# Substitutions in a minibinder against gluconokinase, step by step

The target was gluconokinase from the Terrabacteria group (possibly a single domain of it), and the binder was a 94-residue minibinder.

Target sequence: MTDHDVLPPVLVMGVSGSGKSTIGQALADALAEQGQPSTFVDADDLHPGANKEKMRQGTPLTDEDRWPWLDACAARIAEVQASGHRCVMANSALKRAYRDRLRSAAPDLVIAFLDGSHDLIAERQAHRHHEYMPSSLLDSQFATLERPQPDETVVAVSIEGSVDDTVATITSALAVTSG

Starting binder sequence: SHVAEMVRRGRVRYRTRVRGTDVVITLRREPTDDPDIFKVTLQVDGFRTNDVLRDIGRVIFRDLRRLGFRPTISGAKKLSSTSQQFSLYVTRLR

Modelled complex:
């Protein structure tokens, strides 16, 4: 019944290597355990074929390449919400314009920003892969990141703790904002 | 209200009971570079406070709005097993 709103969708945002998919899936599971049916969506799965081909070839995506993808993300959020499930989407969303595009289609979207230092993320990536990751790749991610401004609804959450600690902090923040 | 006291004095700390859960709430305000925006730190202390965070947030946000402000959550941090902290940007409405 579309007259009764499911709780607002959640975007798990952050640089590559911050744990968006792991935390996003765990968050969806935790919300479901709390009685909020939830669906995890990885935004990378929603790229159109043209974008996937560019990525396969090593060609960087432009913002123009991203607009159709961001529209597909917004449509998927709406579809999940219409099904009665709370959407939890992992999406880097590093530029303000990308977040604004998503919010124009999903105005009650809550963004949880996985906030970790360059060094912390680099260390975790190296440990997980048993190799040192080149800092230039992570540098590019941080250079692209447009940190949230006070006029945005973006909740910064430290990832210094465990996945469980990070998820618990996100659920606590979601609860405080529900009013 | 306690929120009004925080706005006037810069800080308030009080005990309350929400649906059977005892909590201690601390609110502090700090200026930002924008004179129309201040930062509020909401600290919630107690056992099993997760069950009542929605109720606490609803009251705090409602009271801020009634005083002519627009609150937006900007951060969250777990300080210990019994202490949680939330950061808000609070914008004065014209």
């Amino acid at each position: 019944m579309t007259d009764h709103d499911v709780l607002p969708p959640v975007l798990v945002m952050g640089v590559s290597g911050s744990g968006k998919s792991t935390i996003g899936q765990a968050l969806a599971d935790a919300l479901a355990e709390q009685g909020q049916p939830s669906t995890f969506v990885d935004a990378d799965d929603l790229h159109p074929g043209a974008n996937k081909e560019k990525m396969r070839q090593g060609t960087p995506l432009t913002d123009e390449d991203r607009w159709p993808w961001l529209d597909a993300c917004a449509a998927r959020i709406a579809e999940v919400q219409a099904s009665g499930h709370r959407c939890v989407m992992a999406n880097s969303a590093l530029k303000r314009a990308y977040r604004d595009r998503l919010r124009s289609a999903a105005p009650d979207l809550v963004i949880a920003f996985l906030d970790g230092s360059h060094d912390l993320i680099a260390e975790r990536q190296a440990h997980r892969h048993h190799e040192y990751m080149p800092s230039s790749l992570l540098d590019s991610q941080f250079a692209t990141l447009e940190r949230p401004q006070p006029d945005e609804t973006v909740v910064a959450v430290s990832i210094e703790g465990s996945v469980d600690d990070t998820v618990a902090t996100i659920t606590s923040a979601l609860a405080v904002t529900s009013g | 209200s306690h929120v009004a006291e925080m706005v006037r004095r810069g800080r308030v700390r009080y005990r309350t009971r929400v649906r059977g859960t005892d909590v201690v709430i601390t609110l502090r305000r700090e200026p930002t570079d924008d004179p129309d925006i201040f930062k509020v730190t909401l600290q919630v202390d107690g056992f099993r406070t997760n069950d009542v965070l929605r109720d606490i947030g609803r009251v705090i946000f409602r009271d801020l709005r009634r005083l002519g402000f627009r609150p937006t959550i900007s951060g969250a941090k777990k300080l210990s097993s019994t202490s949680q902290q939330f950061s808000l940007y609070v914008t004065r409405l014209r």

Nothing here has been tested at the bench: the structures and the effects alike are model-based predictions.

## 1. Arg54Met + Phe86His

Against the starting design, which served as the first reference, the Arg54Met + Phe86His variant was predicted to lose on affinity by a wide margin. Arg54, on the binder's helix 2, had hydrogen-bonded to the target's Ser178 and rested against it. Phe86, on strand 5, had packed against the target's Ser172, Ala173 and Val176. The modelled complex was too uncertain to show what replaced those contacts. Methionine can't supply arginine's charge or hydrogen bonds, and histidine is smaller and more polar than phenylalanine, so either loss could have hurt. The two were not separated, and the reference stayed as it was.

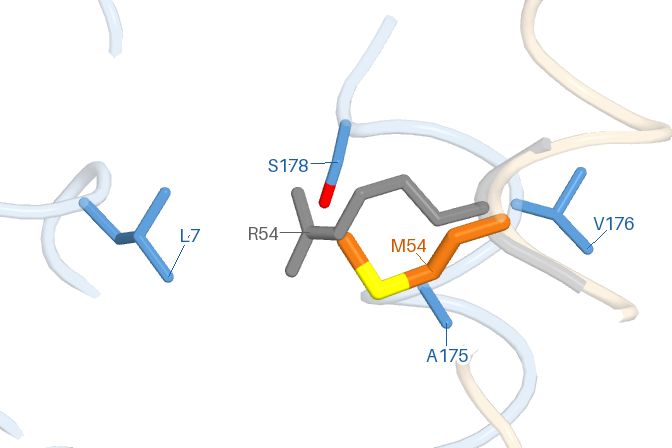
Close-up of Arg54Met, with the new side chain (orange) laid onto the earlier pose beside the old one (gray), near the target's Ala175, Val176 and Ser178 (blue). In every panel, a dashed line is a polar contact in that particular model; only those that persist from model to model count as bonds in the text.

## 2. Leu64Phe

With Leu64Phe in place, the binder was predicted to outperform the reference. Residue 64 sits on helix 2, and neither the leucine nor the phenylalanine made a lasting contact with the target. The differences appeared elsewhere. The binder's Asn50 gained a hydrogen bond to the target's Thr171, and both Asn50 and Arg54 now packed on Ala175, while the binder's Ile73 lost its contact with Val176. The larger aromatic ring may have acted indirectly, through the binder's own packing, but the contacts don't prove it. Phe64 was carried forward into the new reference.

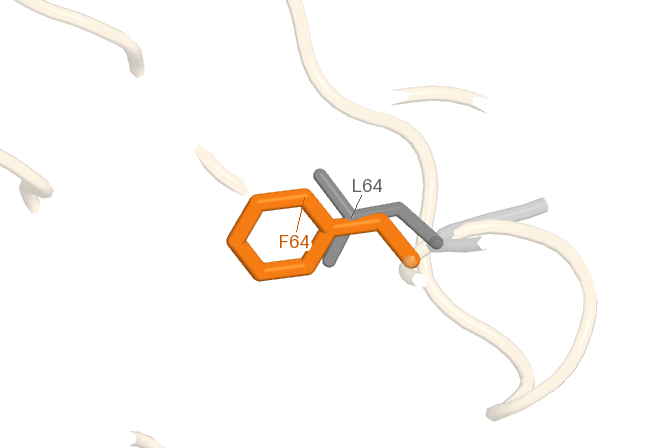
Close-up of Leu64Phe on the binder's helix 2, with no target residue close enough to be drawn.

## 3. Ile73Pro

For binding to the target, Ile73Pro was predicted to be harmful. Ile73, on strand 4, had packed against Val155, Ala173 and Thr177 of the target. Proline kept only Thr177 from that set and picked up Thr153. The binder's Phe61 moved onto Thr177, but Arg54 lost its hydrogen bond to Ser178. A likely reason is that proline's smaller side chain covered less of the apolar surface formed by Val155 and Ala173. Ile73 was kept.

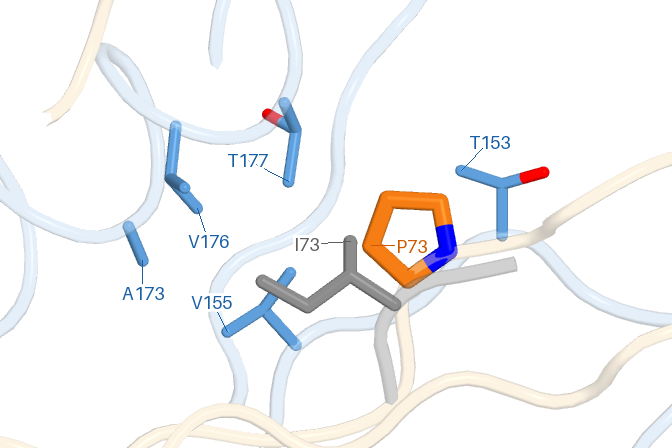
Close-up of Ile73Pro, with the target's Thr153, Val155, Ala173, Val176 and Thr177.

## 4. Leu42Val + Gly57Leu

The complex formed by the target and the binder bearing Leu42Val + Gly57Leu was predicted to be much looser than with the reference. Leu42, on strand 3, had no steady contact with the target, and Gly57, on helix 2, only grazed the target's Val176. No trustworthy pose emerged for the variant, so its new contacts can't be described. One possibility is that leucine's bulk at position 57 crowded a spot where glycine had left room. The pair was tested only together, though, so the blame can't be assigned. Neither substitution was kept.

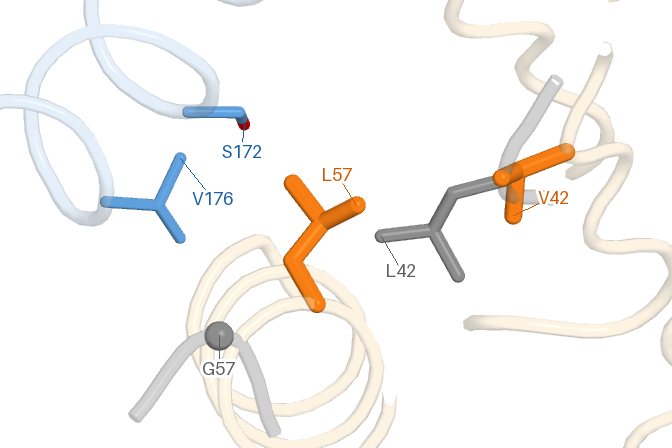
Close-up of Gly57Leu and Leu42Val, with the target's Ser172 and Val176.

## 5. Ile73Leu

Against the reference, the Ile73Leu variant was predicted to win on affinity. The isoleucine had packed against the target's Val155, Ala173 and Thr177. Leucine held all three and added Val176, although the binder's Phe86 gave up its contact with Ala173. Leucine is as apolar as isoleucine and the same size but differently branched, and that shape probably suited this mostly apolar patch a little better. Leu73 joined Phe64 in the new reference.

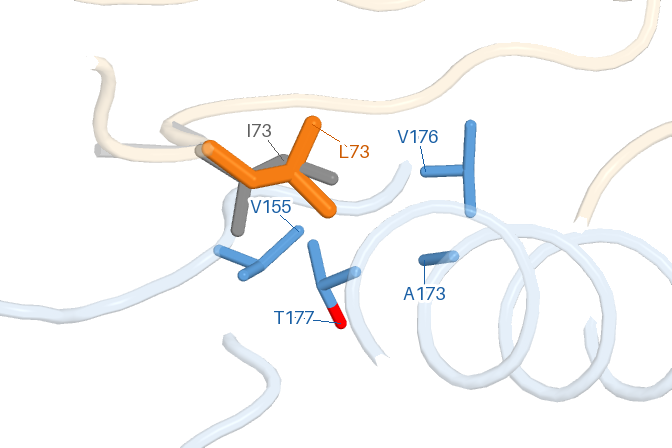
Close-up of Ile73Leu, with the target's Val155, Ala173, Val176 and Thr177.

## 6. Ile37Arg + Gln84Met

With Ile37Arg + Gln84Met in place, the binder was predicted to outperform the reference. Ile37, on strand 3, had made no steady contact with the target, whereas Arg37 packed on Pro150. Gln84, on strand 5, had packed on Ser172, and Met84 kept that contact while adding Thr169. The binder's Asn50 also came to pack on Ser172. Both longer arginine and less polar methionine could plausibly have added useful contact, but this step alone can't divide the credit. Both substitutions entered the new reference.

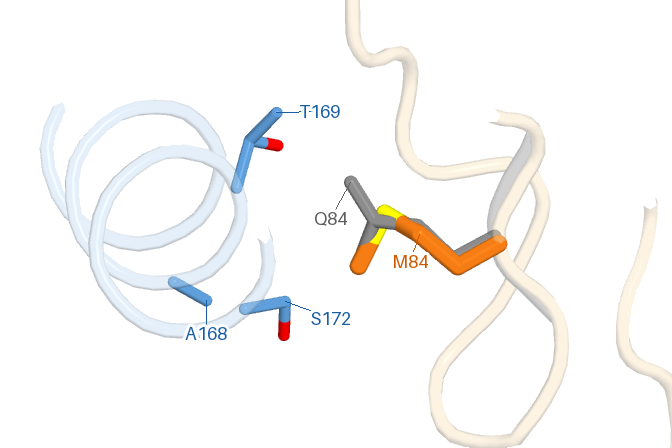
Close-up of Gln84Met, with the target's Ala168, Thr169 and Ser172.

## 7. Gly75Ile

For binding to the target, Gly75Ile was predicted to be inconsequential. Gly75 lies on strand 4 and made only light contact with the target's Val155 and Ala156. Isoleucine, despite being far larger, touched the same two residues just as lightly, and the binder's Leu73 lost its contact with Val176. The added apolar bulk apparently found little target surface to cover. The reference kept Gly75.

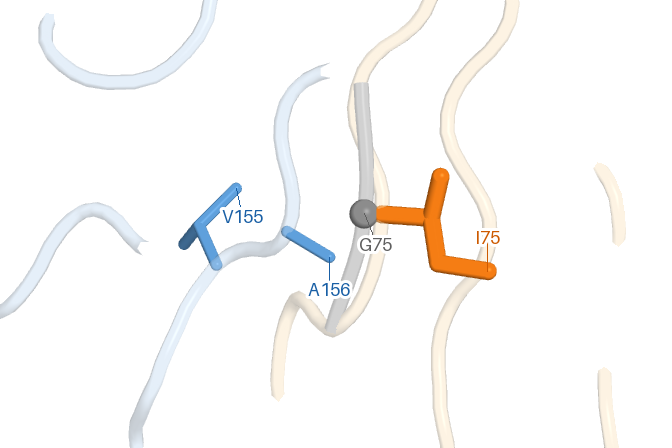
Close-up of Gly75Ile, with the target's Val155 and Ala156.

## 8. Leu73Glu

The complex formed by the target and the binder bearing Leu73Glu was predicted to be about as tight as with the reference. Leu73 had packed on Val155, Ala173, Val176 and Thr177 of the target, and glutamate kept all but Val176. The binder's Phe61 gained a contact with Thr177, and Phe86 gained one with Ala173. A charged side chain looks out of place on this patch, but glutamate is close to leucine in size, and those extra aromatic contacts may have offset its polarity. Leu73 stayed in the reference.

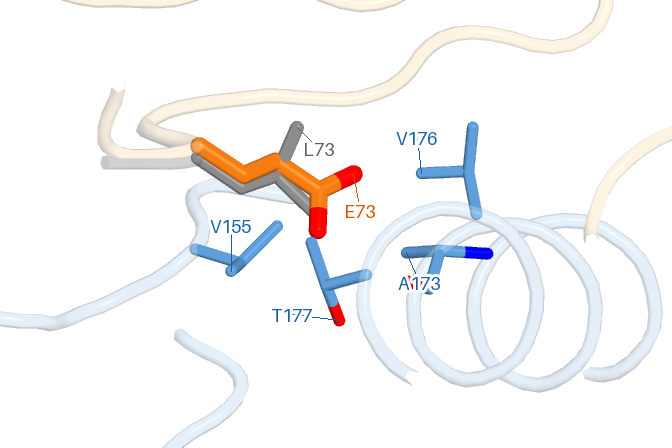
Close-up of Leu73Glu, with the target's Val155, Ala173, Val176 and Thr177.

## 9. Leu42Met

Against the reference, the Leu42Met variant was predicted to tie on affinity. By this point Leu42, on strand 3, was lightly touching the target's Val176, and methionine did the same. The two side chains are both apolar and similar in size, which fits the lack of change. This says nothing certain about valine at the same position, which had been tried only alongside Gly57Leu. Leu42 remained.

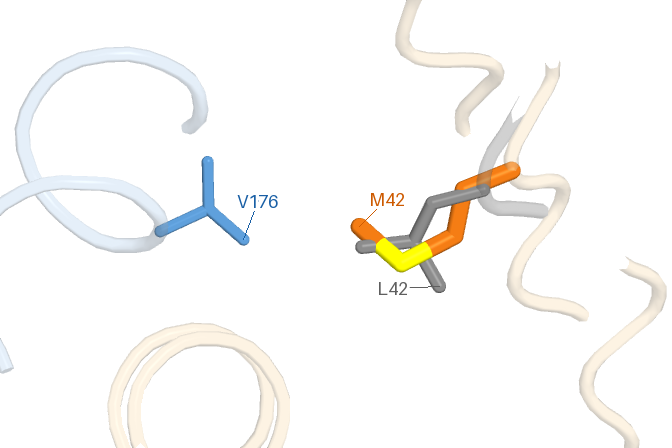
Close-up of Leu42Met, with the target's Val176.

## 10. Arg37Val

With Arg37Val in place, the binder was predicted to match the reference. Arg37 had packed on the target's Pro150, and valine made no steady contact at all. Losing that contact without a predicted penalty suggests it was worth little. That in turn hints that Met84 mattered more in the earlier Ile37Arg + Gln84Met pair, though valine is not the original isoleucine, so the question stayed open. Arg37 was retained.

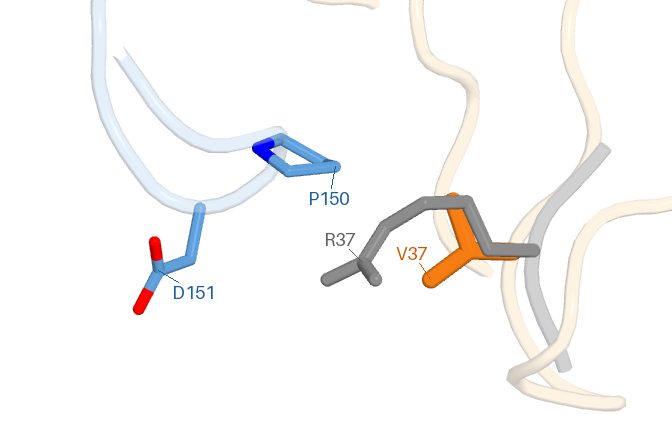
Close-up of Arg37Val, with the target's Pro150 and Asp151.

## 11. Thr72Met

For binding to the target, Thr72Met was predicted to be inconsequential. Thr72, on strand 4, had packed on the target's Thr153. Methionine reached further, touching Asp151 and Glu152 as well as Thr153. More contact brought no predicted gain, perhaps because an apolar side chain has little to offer two acidic residues. Thr72 stayed.

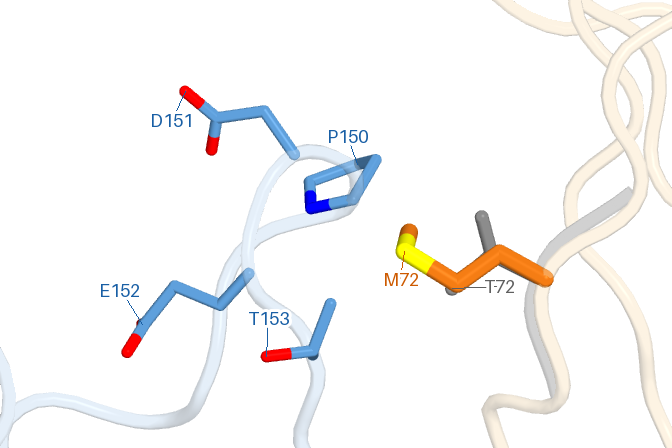
Close-up of Thr72Met, with the target's Pro150, Asp151, Glu152 and Thr153.

## 12. Leu53Gly

The complex formed by the target and the binder bearing Leu53Gly was predicted to be no different from the reference. Leu53, on helix 2, had packed on the target's Ser172, while glycine, with no side chain to speak of, only brushed Ala175 and Val176. The surroundings shifted. The binder's Phe47 came to pack on Ser172 and Val176, and Asn50 exchanged its packing on Ser172 for Thr171. Leu73 lost Val176. Phe47 probably covered part of the surface that leucine had left. Leu53 was kept.

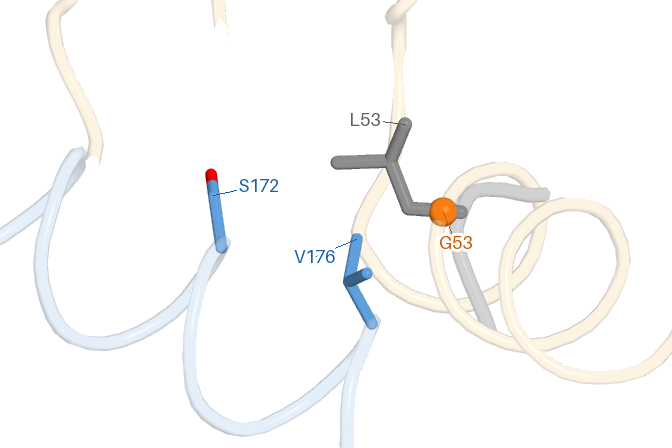
Close-up of Leu53Gly, with the target's Ser172 and Val176.

## 13. Arg65Ile

Against the reference, the Arg65Ile variant was predicted to tie on affinity. Residue 65 is on helix 2, and neither arginine nor isoleucine held a steady contact with the target. Exchanging a charged side chain for an apolar one therefore changed nothing visible at the interface, in line with the predicted tie. Arg65 stayed in place.

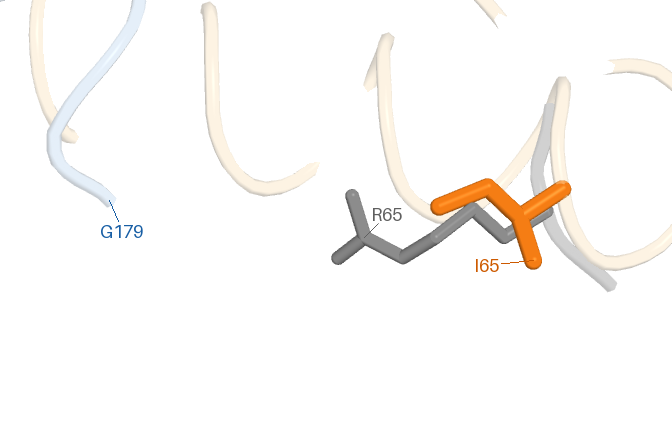
Close-up of Arg65Ile, with the target's Gly179.

## 14. Leu73Phe

With Leu73Phe in place, the binder was predicted to underperform the reference by a wide margin. Leu73 had packed on Val155, Ala173, Val176 and Thr177 of the target. Phenylalanine kept only Thr177 and moved onto Thr153, displacing the binder's own Thr72 from that residue. The ring was probably too bulky for the space that leucine, and even glutamate, could occupy. Leu73 was retained.

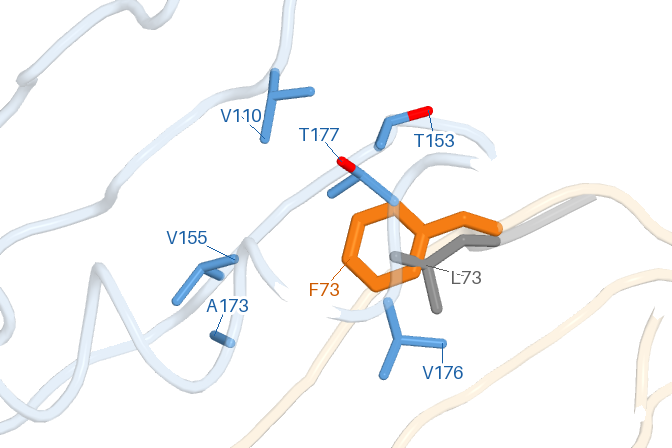
Close-up of Leu73Phe, with the old binder laid onto the new pose, near the target's Thr153, Val155, Ala173, Val176 and Thr177.

## 15. Ala76Asn

For binding to the target, Ala76Asn was predicted to be very harmful. Ala76, on strand 4, had paired with the target's Ala156 through a backbone-to-backbone hydrogen bond. In the variant, the asparagine side chain bonded to the backbone of Ala156 instead, and also packed on Ala173. Some contacts were gained: Asn50's side chain bonded to the backbone of Thr171, Arg54 packed on Ser178, and Leu73 formed a backbone pair with Val154. Others went: Arg37 on Pro150, Arg54's hydrogen bond to Ser178, and Leu73 on Val155. The larger, polar side chain seems to have disturbed the strand pairing. Ala76 stayed.

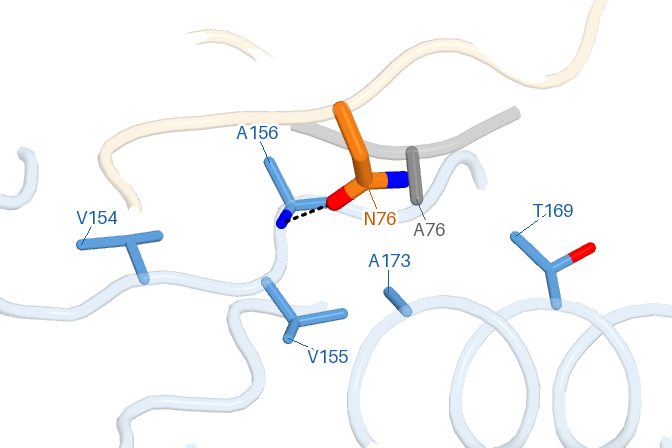
Close-up of Ala76Asn, with the target's Val154, Val155, Ala156, Thr169 and Ala173.

## 16. Gly75Ser

The complex formed by the target and the binder bearing Gly75Ser was predicted to be about as tight as with the reference. Gly75 had only skimmed Val155 and Ala156 of the target, whereas serine packed properly on Ala156. Meanwhile, the binder's Leu73 lost Val176. The small polar side chain may have gained about as much as was lost next door. Gly75 was kept.

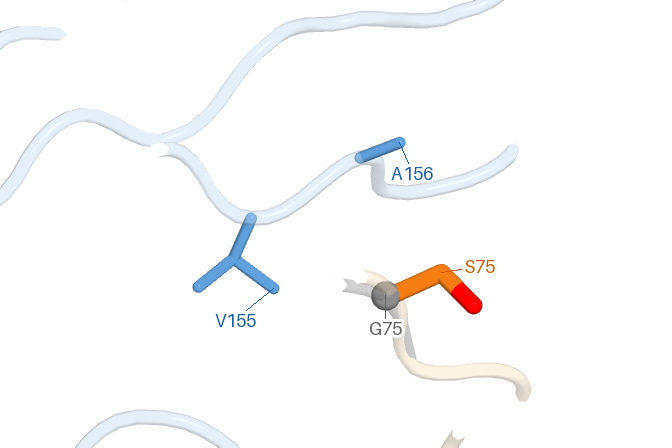
Close-up of Gly75Ser, with the target's Val155 and Ala156.

## The best design

The best design was the reference set at step 6, carrying Ile37Arg, Leu64Phe, Ile73Leu and Gln84Met. It was predicted to bind far better than the starting design, with a confidently modelled interface.

Final binder sequence: SHVAEMVRRGRVRYRTRVRGTDVVITLRREPTDDPDRFKVTLQVDGFRTNDVLRDIGRVIFRDFRRLGFRPTLSGAKKLSSTSMQFSLYVTRLR

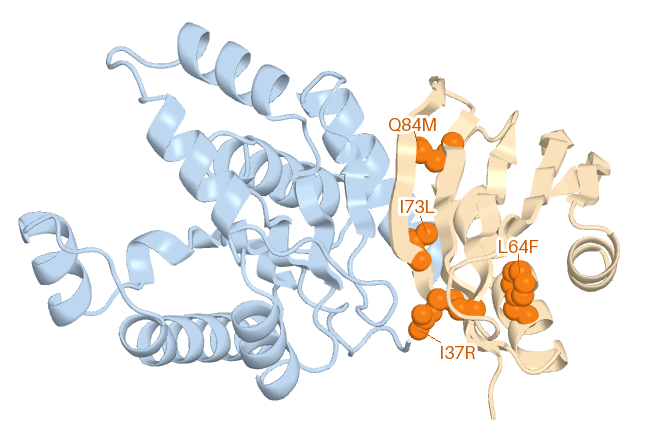
The whole final complex, with the target in pale blue, the binder in pale orange, and the side chains that differ from the start as orange spheres.

## What this target wants from a binder

The predictions favor a medium-sized, flexible side chain at binder position 73, facing the target's Val155, Ala173, Val176 and Thr177. Leucine was preferred to isoleucine, and glutamate was tolerated, but proline and especially phenylalanine were not.

On either side of it, strand 4 pairs with the target's Ala156 through the backbones of Ser74 and Ala76. The predictions favor keeping position 76 small and avoiding asparagine there. Position 75 is forgiving: glycine, serine and isoleucine came out alike.

On strand 5, an apolar methionine at 84 against Thr169 and Ser172 looks useful, though it was tested only together with Ile37Arg. Phe86 supplies an aromatic face for Ser172 and Val176. On helix 2, Arg54 offers charge and hydrogen bonding at Ser178. Replacing Arg54 and Phe86 together was predicted to be costly, so both are worth keeping, even if their separate shares are unknown.

Asn50, which hydrogen-bonds to Thr171 and Ser172, and Lys78, which forms a salt bridge with Asp165, also belong to the modelled interface. Neither was varied, so their importance is inferred from contacts alone. The same goes for Arg58 at Gly179 and Tyr89 at Pro150.

Phenylalanine at 64 helped in the predictions without touching the target, a reminder that residues behind the interface can matter. Leucine at 57 is best avoided, with the caveat that it was tried only alongside Leu42Val. Positions 37, 42, 53, 65 and 72 each accepted a substitution with no predicted change, which leaves them as places to adjust other properties. More contact was not a reliable guide: Thr72Met gained contacts for no predicted benefit, and Arg37Val lost one at no predicted cost.